The target is an OCRE domain-containing protein from Prymnesiophyceae.

Target sequence: MPAERCFCAAARPPAQRCIDTIYAALVDAKEAAAVATPSETFEPSLDADGKILLELGEKGQYGLEALPDGRVLLFSPLIGPRYYDWDAENEWFYDKADGHLLVELLVRELMHITSVCVNL

Starting minibinder: QSREERALERLKQFLIENFQKFLKTGEYDREDLINAIVEVFTEFGFDPDEIRRIIRDLRSITDPIDFFVYLFYLYYKLYRHYRRRRRRQQ

This is the structural model for those sequences.
């Protein structure tokens, strides 16, 4: 990779890196879901503003976006909107109310309602 | 990479593989999964009383999806515990 692209990637805000990482994992999970549960809707997309939309058909939809203040906003069909803060010491996004990680919530909720295991 | 970090990575992969096997075949070995998670809790030095409660809770779950969801809850509990302790000790 060009050195400038590597530096730019390493300098991206944590929320955007988180969104990119989650999106890549959802795309990988869609490929696995197409084999395991081909009749179920599992359609991730990334819009022009860098927001993730995960369509699950009748089960609803997830949304994730990086906020200007550096947080990540999650829209979950099960629990509604949740804000995740960056923990620079541990390098993860977490919910201040209960201490659980954004990626933890996604893995557990998606496994429960879609039977898809996202590798996060 | 520390020994604990390798143990977490092996546990995660083991859980994923068994969940995928369950989806494909309907089969999973509950005791093997319980033993795997308990070994990591033991290695991380968790209180034996807490480990006994974890085992009891896992054995009480009859639905396979709920069982795997709880295993991943436990995995992230171990992950957070390890990362926080390692960062503080630096």
């Amino acid at each position: 990779m060009p050195a400038e692209r590597c530096f730019c990637a390493a300098a991206r805000p944590p929320a955007q890196r988180c969104i990119d990482t989650i999106y890549a994992a959802l795309v990988d999970a869609k490929e696995a879901a197409a084999v395991a549960t081909p009749s179920e809707t599992f359609e991730p997309s990334l819009d022009a503003d860098g927001k993730i939309l995960l369509e699950l058909g009748e089960k609803g939809q997830y949304g994730l976006e990086a906020l200007p203040d550096g947080r990540v906003l999650l829209f979950s069909p099960l629990i509604g909107p949740r804000y995740y803060d960056w923990d620079a010491e541990n390098e993860w996004f977490y919910d201040k109310a209960d201490g659980h990680l954004l990626v933890e919530l996604l893995v557990r909720e998606l496994m429960h309602i879609t039977s898809v295991c996202v590798n996060l | 990479q520390s020994r604990e970090e390798r143990a977490l990575e092996r546990l995660k992969q083991f859980l994923i593989e068994n969940f995928q096997k369950f989806l494909k075949t309907g089969e999973y070995d509950r005791e093997d999964l319980i033993n795997a998670i308990v070994e990591v809790f033991t290695e991380f030095g968790f209180d034996p009383d807490e480990i006994r409660r974890i085992i009891r809770d896992l054995r009480s779950i009859t639905d396979p999806i709920d069982f795997f969801v709880y295993l991943f809850y436990l995995y992230y509990k171990l992950y957070r515990h390890y990362r926080r302790r390692r960062r503080r000790q630096q």

All structures and binding changes here are computed predictions, not measurements.

## Trial 1

Phe19→Leu, Tyr76→Phe and Arg83→Lys together sharply decrease predicted affinity relative to the starting design. Leu19, in helix 1, keeps target Met111 and Cys117 but loses Ser115. In helix 4, Phe76 lacks the hydroxyl that bonded to the backbone of target Leu120, while Lys83 preserves the arginine's contacts. Binder Arg87 also loses its salt bridge to target Glu91. These losses may add up, and the starting design stays.

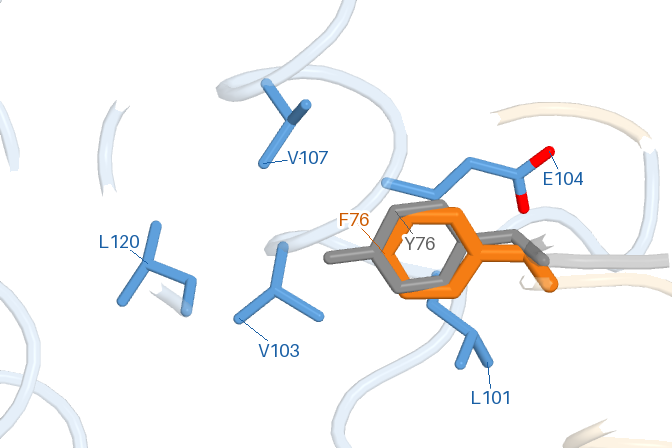
Tyr76→Phe near target Val103, Glu104, Val107 and Leu120, with the old side chain gray, the new one orange and target residues blue. Each close-up shows one of several predicted models, with close polar atoms joined by dashes; only those that persist from model to model count as bonds in the text.

## Trial 2

With Phe72→Met, Tyr76→Pro and Arg83→Glu, the binder ranks far worse and is dropped. It has no reliable placement, so its new contacts are unknown. Proline probably disturbs helix 4 where Tyr76 lay against target Glu104 and Val107, though the other replacements may contribute.

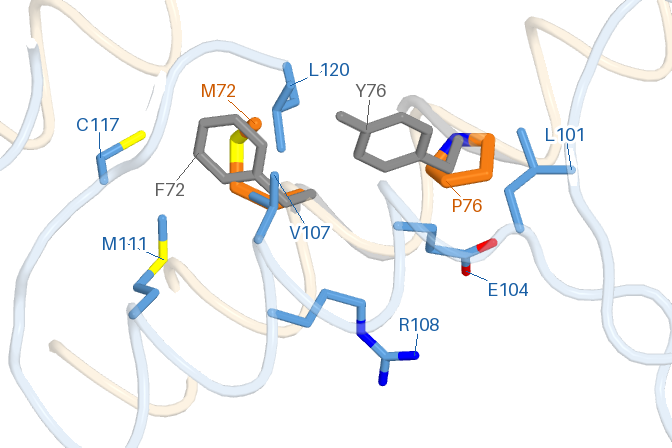
Phe72→Met and Tyr76→Pro, laid onto the earlier pose, near target Glu104, Val107, Met111 and Cys117.

## Trial 3

Ile16→Arg and Ile65→Met are predicted to weaken binding greatly, and neither is kept. Ile16 rested against target Asn119, and Ile65 against target His112. Both new side chains are longer and more flexible, but without a dependable model of the complex, contacts cannot explain the loss.

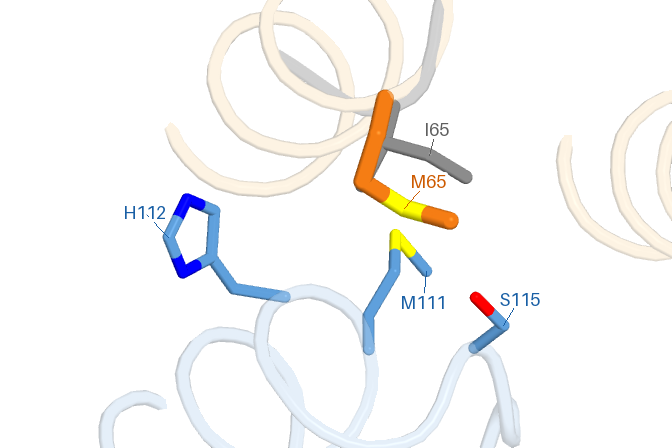
Ile65→Met, superimposed on the earlier pose, beside target Met111, His112 and Ser115.

## Trial 4

Phe72→Asn, Tyr76→His and Tyr79→Ala make a much poorer predicted binder, which is set aside. The original rings covered a largely hydrophobic stretch of the target, including Met111, Val107, Leu101 and Trp92. Smaller or more polar side chains would plausibly cover it less well, although the variant's position on the target is uncertain.

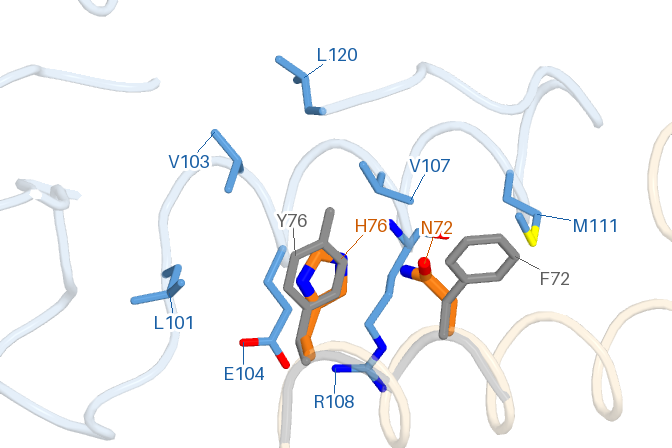
Tyr76→His and Phe72→Asn, laid onto the earlier pose, near target Glu104, Val107, Met111 and Leu120.

## Trial 5

Pairing Ile16→Arg with Phe72→Val makes the modelled interaction much weaker, so the starting design remains the best design so far. Phe72 reached target Val107, Met111 and Cys117, and the shorter valine may leave a gap in this setting. No trustworthy pose is available to check that, or to show what Arg16 does near target Asn119.

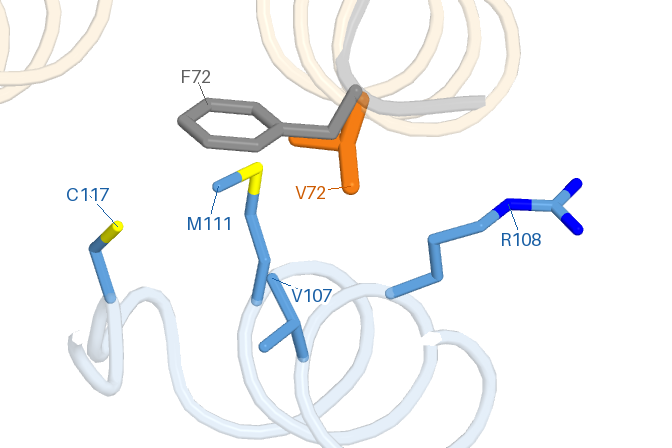
Phe72→Val, overlaid on the earlier pose, with target Val107, Arg108, Met111 and Cys117.

## Trial 6

Phe72→Leu and Tyr73→Arg leave predicted affinity about the same and are not adopted. Leu72 holds target Val107 and Met111 but loses Cys117, while binder Phe68 gains contact with target Met111. Arg73 gives up the tyrosine's contact with target His100 and lies against target Arg108, a like charge. Gains and losses may cancel, and a ring at binder position 72 appears dispensable.

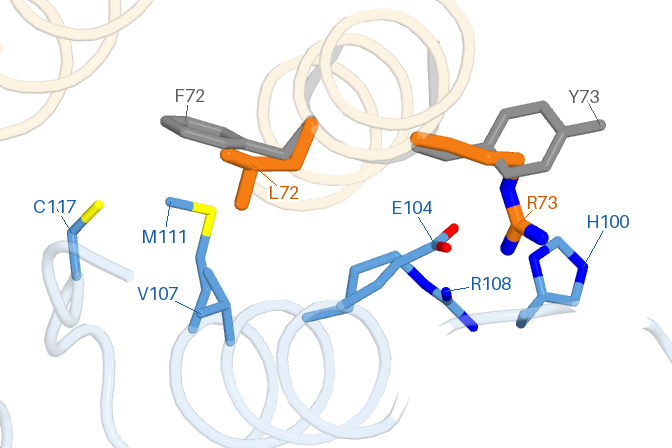
Phe72→Leu and Tyr73→Arg among target His100, Val107, Arg108, Met111 and Cys117.

## Trial 7

The variant carrying Tyr76→Phe and Arg88→Met ranks about level with the starting design, which stays. Binder position 88 has no lasting target contact before or after. Phe76 loses the hydrogen bond to target Leu120 but sits against Val103, Glu104 and Val107. The ring therefore seems to matter more than the hydroxyl, and this replacement alone is unlikely to explain trial 1.

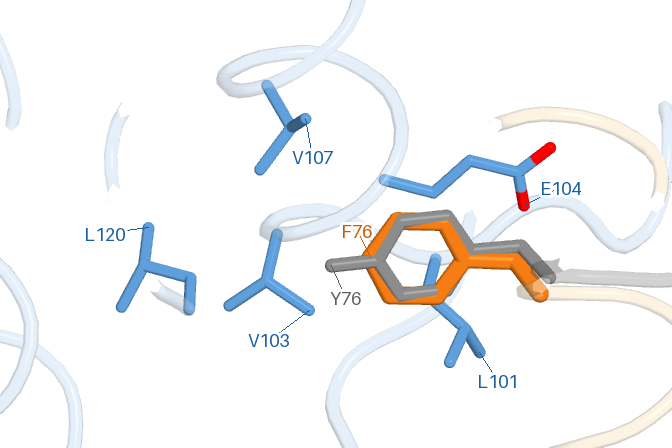
Tyr76→Phe beside target Val103, Glu104, Val107 and Leu120.

## Trial 8

After Ile65→Leu and Tyr76→Leu, predicted affinity decreases steeply, and the pair is discarded. No binding arrangement is predicted with confidence. Since phenylalanine is tolerated at binder position 76, leucine may lack the reach or flat face needed against target Glu104 and Val107. The altered branching next to target His112 could also be responsible.

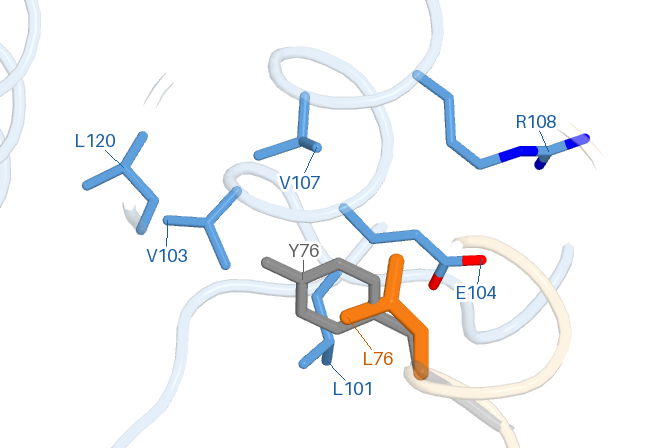
Tyr76→Leu, laid onto the earlier pose, near target Val103, Glu104, Val107 and Leu120.

## Trial 9

Phe19→Met, Phe72→Gln and Arg87→Asn are predicted to weaken binding and are not kept. Met19 loses target Ser115, and the polar Gln72 retains only target Val107. Asn87 loses both the hydrogen bond to target Glu89 and the salt bridge to Glu91. The binder shifts, bringing its Leu23 and Ile65 onto target Met111 while its Val69, Tyr73 and Tyr76 shed contacts. The new packing apparently fails to compensate.

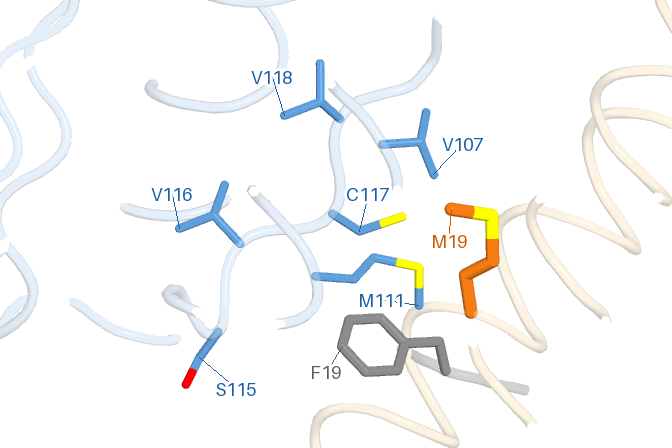
Phe19→Met with target Met111, Ser115, Val116 and Cys117.

## Trial 10

With Tyr73→Ser, Arg83→Ile and Arg85→Gln, predicted affinity increases, and all three pass into the best design so far. Ser73 only grazes target Glu104 and Arg108, whereas tyrosine lay against His100 and Arg108. Ile83 trades a hydrogen bond to the backbone of target Asn90 for packing against that residue, and stays on Trp92. Binder position 85 makes no stable target contact in either form. A nonpolar neighbour may suit the target's tryptophan, or less bulk may suit its Arg108, but the effects cannot be separated.

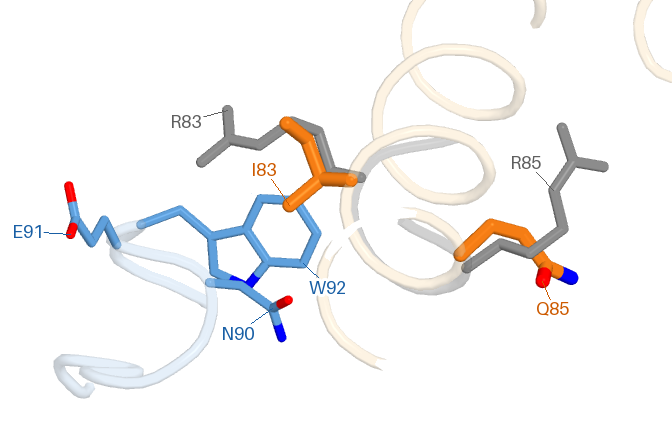
Arg83→Ile and Arg85→Gln, shown with target Asn90, Glu91 and Trp92.

## Trial 11

Arg80→Tyr and Ile83→Leu rank far worse than the trial 10 design, which is retained. Arg80 lay along target Trp92 and Leu101 and formed a salt bridge with Glu104. Tyrosine cannot supply that charge, a plausible cause of the loss. The variant cannot be placed reliably, however, and Leu83 may also fit poorly.

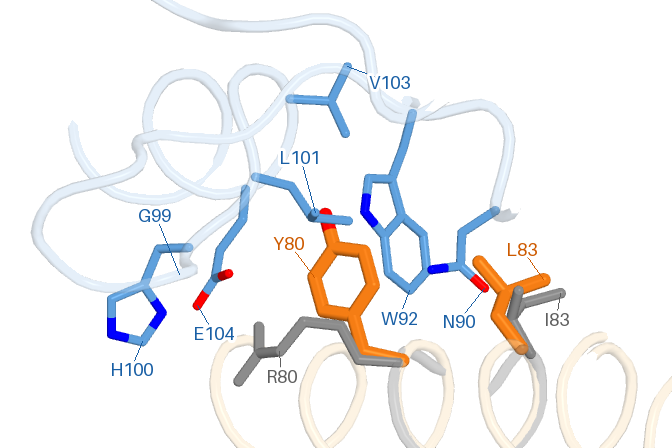
Arg80→Tyr and Ile83→Leu, superimposed on the earlier pose, near target Asn90, Trp92, Leu101 and Glu104.

## Trial 12

Phe68→Tyr with Arg87→Leu gives a far poorer predicted binder, and both are dropped. The binder takes a different pose, in which position 68 brushes target Pro81 instead of Met111. Leu87 finds no steady partner, whereas arginine bonded to target Glu89 and Glu91. Losing that attachment to an acidic patch may release the original pose, though the added hydroxyl on Tyr68 could contribute.

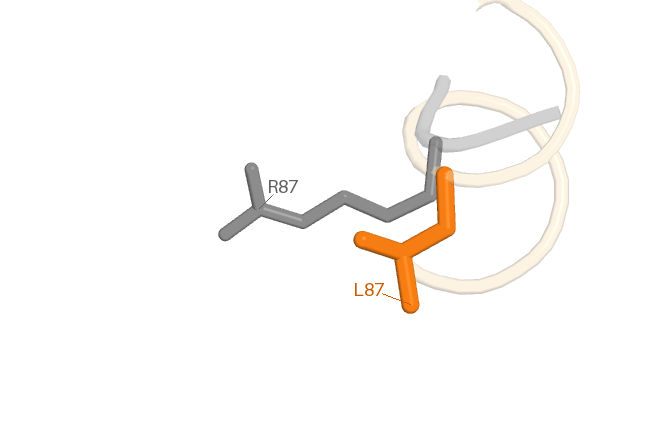
Arg87→Leu, with the old binder laid onto the new pose and no target residue close enough to draw.

## Trial 13

Under Lys12→Pro, Tyr76→Lys and Arg80→Leu, the modelled interaction gets much weaker, and the variant is rejected. Its pose is unresolved, but chemistry suggests several costs. Proline may distort helix 1 and cannot reproduce the lysine's hydrogen bonds to target Asn119 and Leu120. Lys76 removes the ring beside target Val103 and Val107, and Leu80 cannot form a salt bridge with target Glu104.

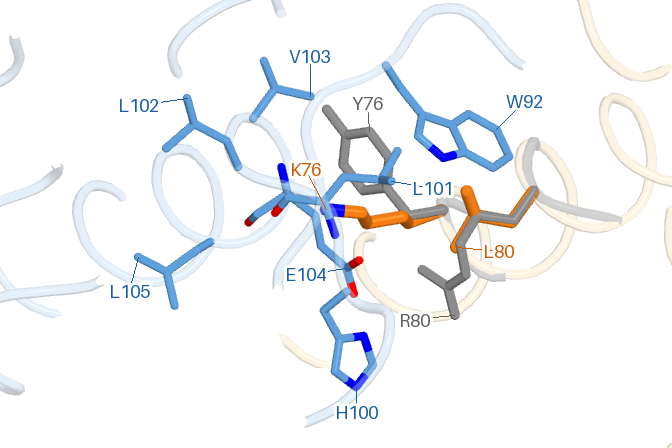
Tyr76→Lys and Arg80→Leu, laid onto the earlier pose, near target Trp92, Leu101, Val103 and Glu104.

## Trial 14

Lys12→Leu and Ile83→Val greatly decrease predicted affinity, so the trial 10 design stands. The binder sits differently, with Leu12 just skimming target Leu78 and the hydrogen bonds to target Asn119 and Leu120 gone. Val83 keeps none of the isoleucine's packing against target Asn90 and Trp92. Either loss could have unsettled the pose.

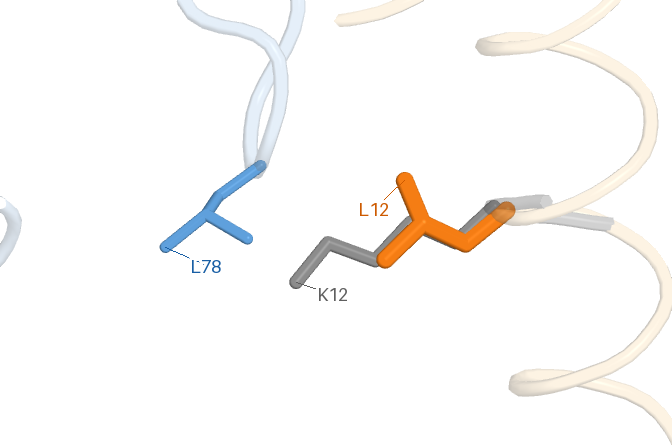
Lys12→Leu near target Leu78, with the old binder laid onto the new pose.

## Trial 15

Ile16→Arg and Leu23→Val are predicted to strengthen binding, and both join the best design so far. Arg16 keeps the contact with target Asn119 and also reaches Cys117, lying against it and hydrogen bonding to its backbone. Val23 touches target Ser115 more lightly than leucine did. The new hydrogen bond is a plausible source of the gain, but it is not isolated. Arg16 also appears in trials 3 and 5, so any benefit seems to depend on the accompanying residues.

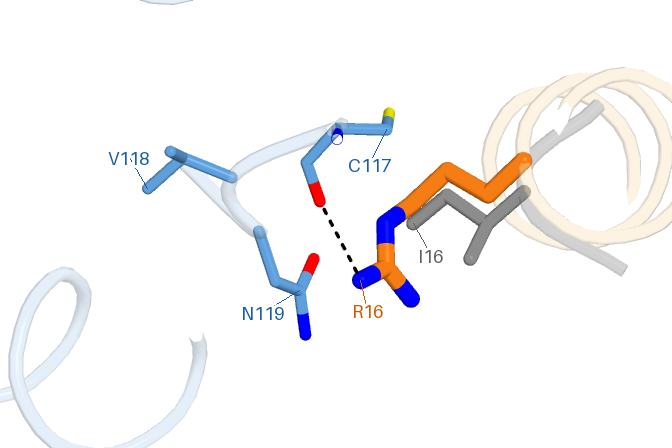
Ile16→Arg alongside target Cys117, Val118 and Asn119.

## Trial 16

With Val23→Thr and Asp66→Tyr, the binder ranks far worse than the trial 15 design, which stays. Thr23 loses the light contact with target Ser115. Binder position 66, formerly just within reach of target His112, now grazes target Tyr83, suggesting that the binder has moved. The faint original contacts do not explain so large a loss.

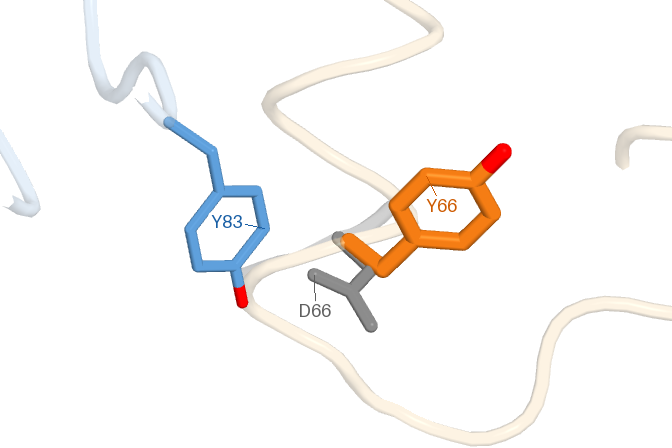
Asp66→Tyr near target Tyr83, with the old binder laid onto the new pose.

## Trial 17

Val69→Leu and Phe72→Val make the modelled interaction stronger, and both are kept. Leu69 retains target Arg108 and Met111, and adds packing against His112 and a backbone hydrogen bond with Arg108. Val72 keeps target Val107 and Met111 and exchanges Cys117 for Arg108. Nearby, binder Phe68 settles against target Met111, and binder Ser73 hydrogen bonds to target Arg108. Enlarging one side chain while shrinking another a helical turn away may improve the fit. That could explain the contrast with trial 5, although other positions differ too.

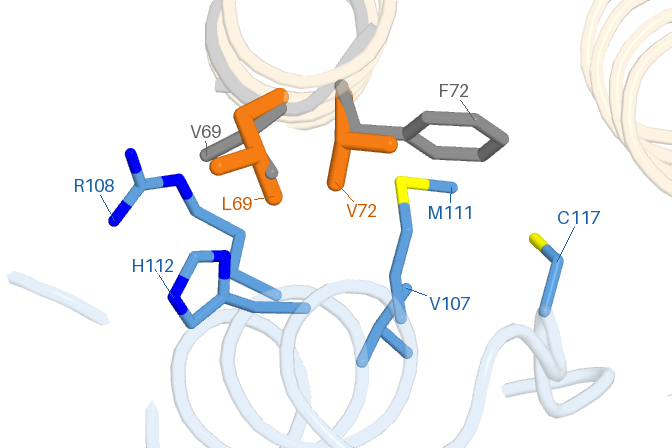
Phe72→Val and Val69→Leu among target Val107, Arg108, Met111, His112 and Cys117.

## Final design

The trial 17 design is the best overall, ranking far better than the start, with a confidently predicted interface. It carries Ile16→Arg, Leu23→Val, Val69→Leu, Phe72→Val, Tyr73→Ser, Arg83→Ile and Arg85→Gln.

Final sequence: QSREERALERLKQFLRENFQKFVKTGEYDREDLINAIVEVFTEFGFDPDEIRRIIRDLRSITDPIDFFLYLVSLYYKLYRHYIRQRRRQQ

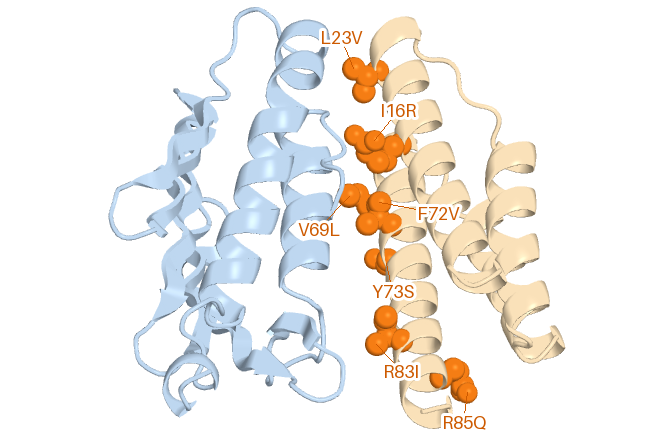
The whole final complex, with the target pale blue, the binder pale orange and side chains that differ from the start as orange spheres.

## What this target wants

The predictions favor a nonpolar face on binder helix 4 against the target helix running from Val103 to His112. Binder Phe68, Leu69 and Val72 gather around target Met111, with the small, polar binder Ser73 bonding to target Arg108. Position 72 can be aliphatic given suitable neighbours, while position 76 appears to need a tyrosine or phenylalanine ring. Farther along, binder Tyr79, Arg80, Ile83 and Arg84 surround target Trp92, and the positive charges of Arg80 and Arg87 pair with target Glu104 and Glu91, respectively.

On helix 1, the predictions favor hydrogen bond donors, here Lys12, Gln13 and Arg16, facing the target's tail from Cys117 to Leu120. Hydrophobic residues sit beside them, with binder Phe19 against target Met111 and Ser115 to Cys117, and binder Val23 against target Ala36 and Ser115.

They disfavor proline within these helices, polar side chains at binder position 72, and loss of positive charge at 12, 80 or 87. Variants replacing binder Phe19 or Ile65 also rank worse. Every trial combines replacements, so these preferences are inferences, and context matters: Arg16 and Val72 together rank far worse in the starting design, yet both belong to the best predicted binder.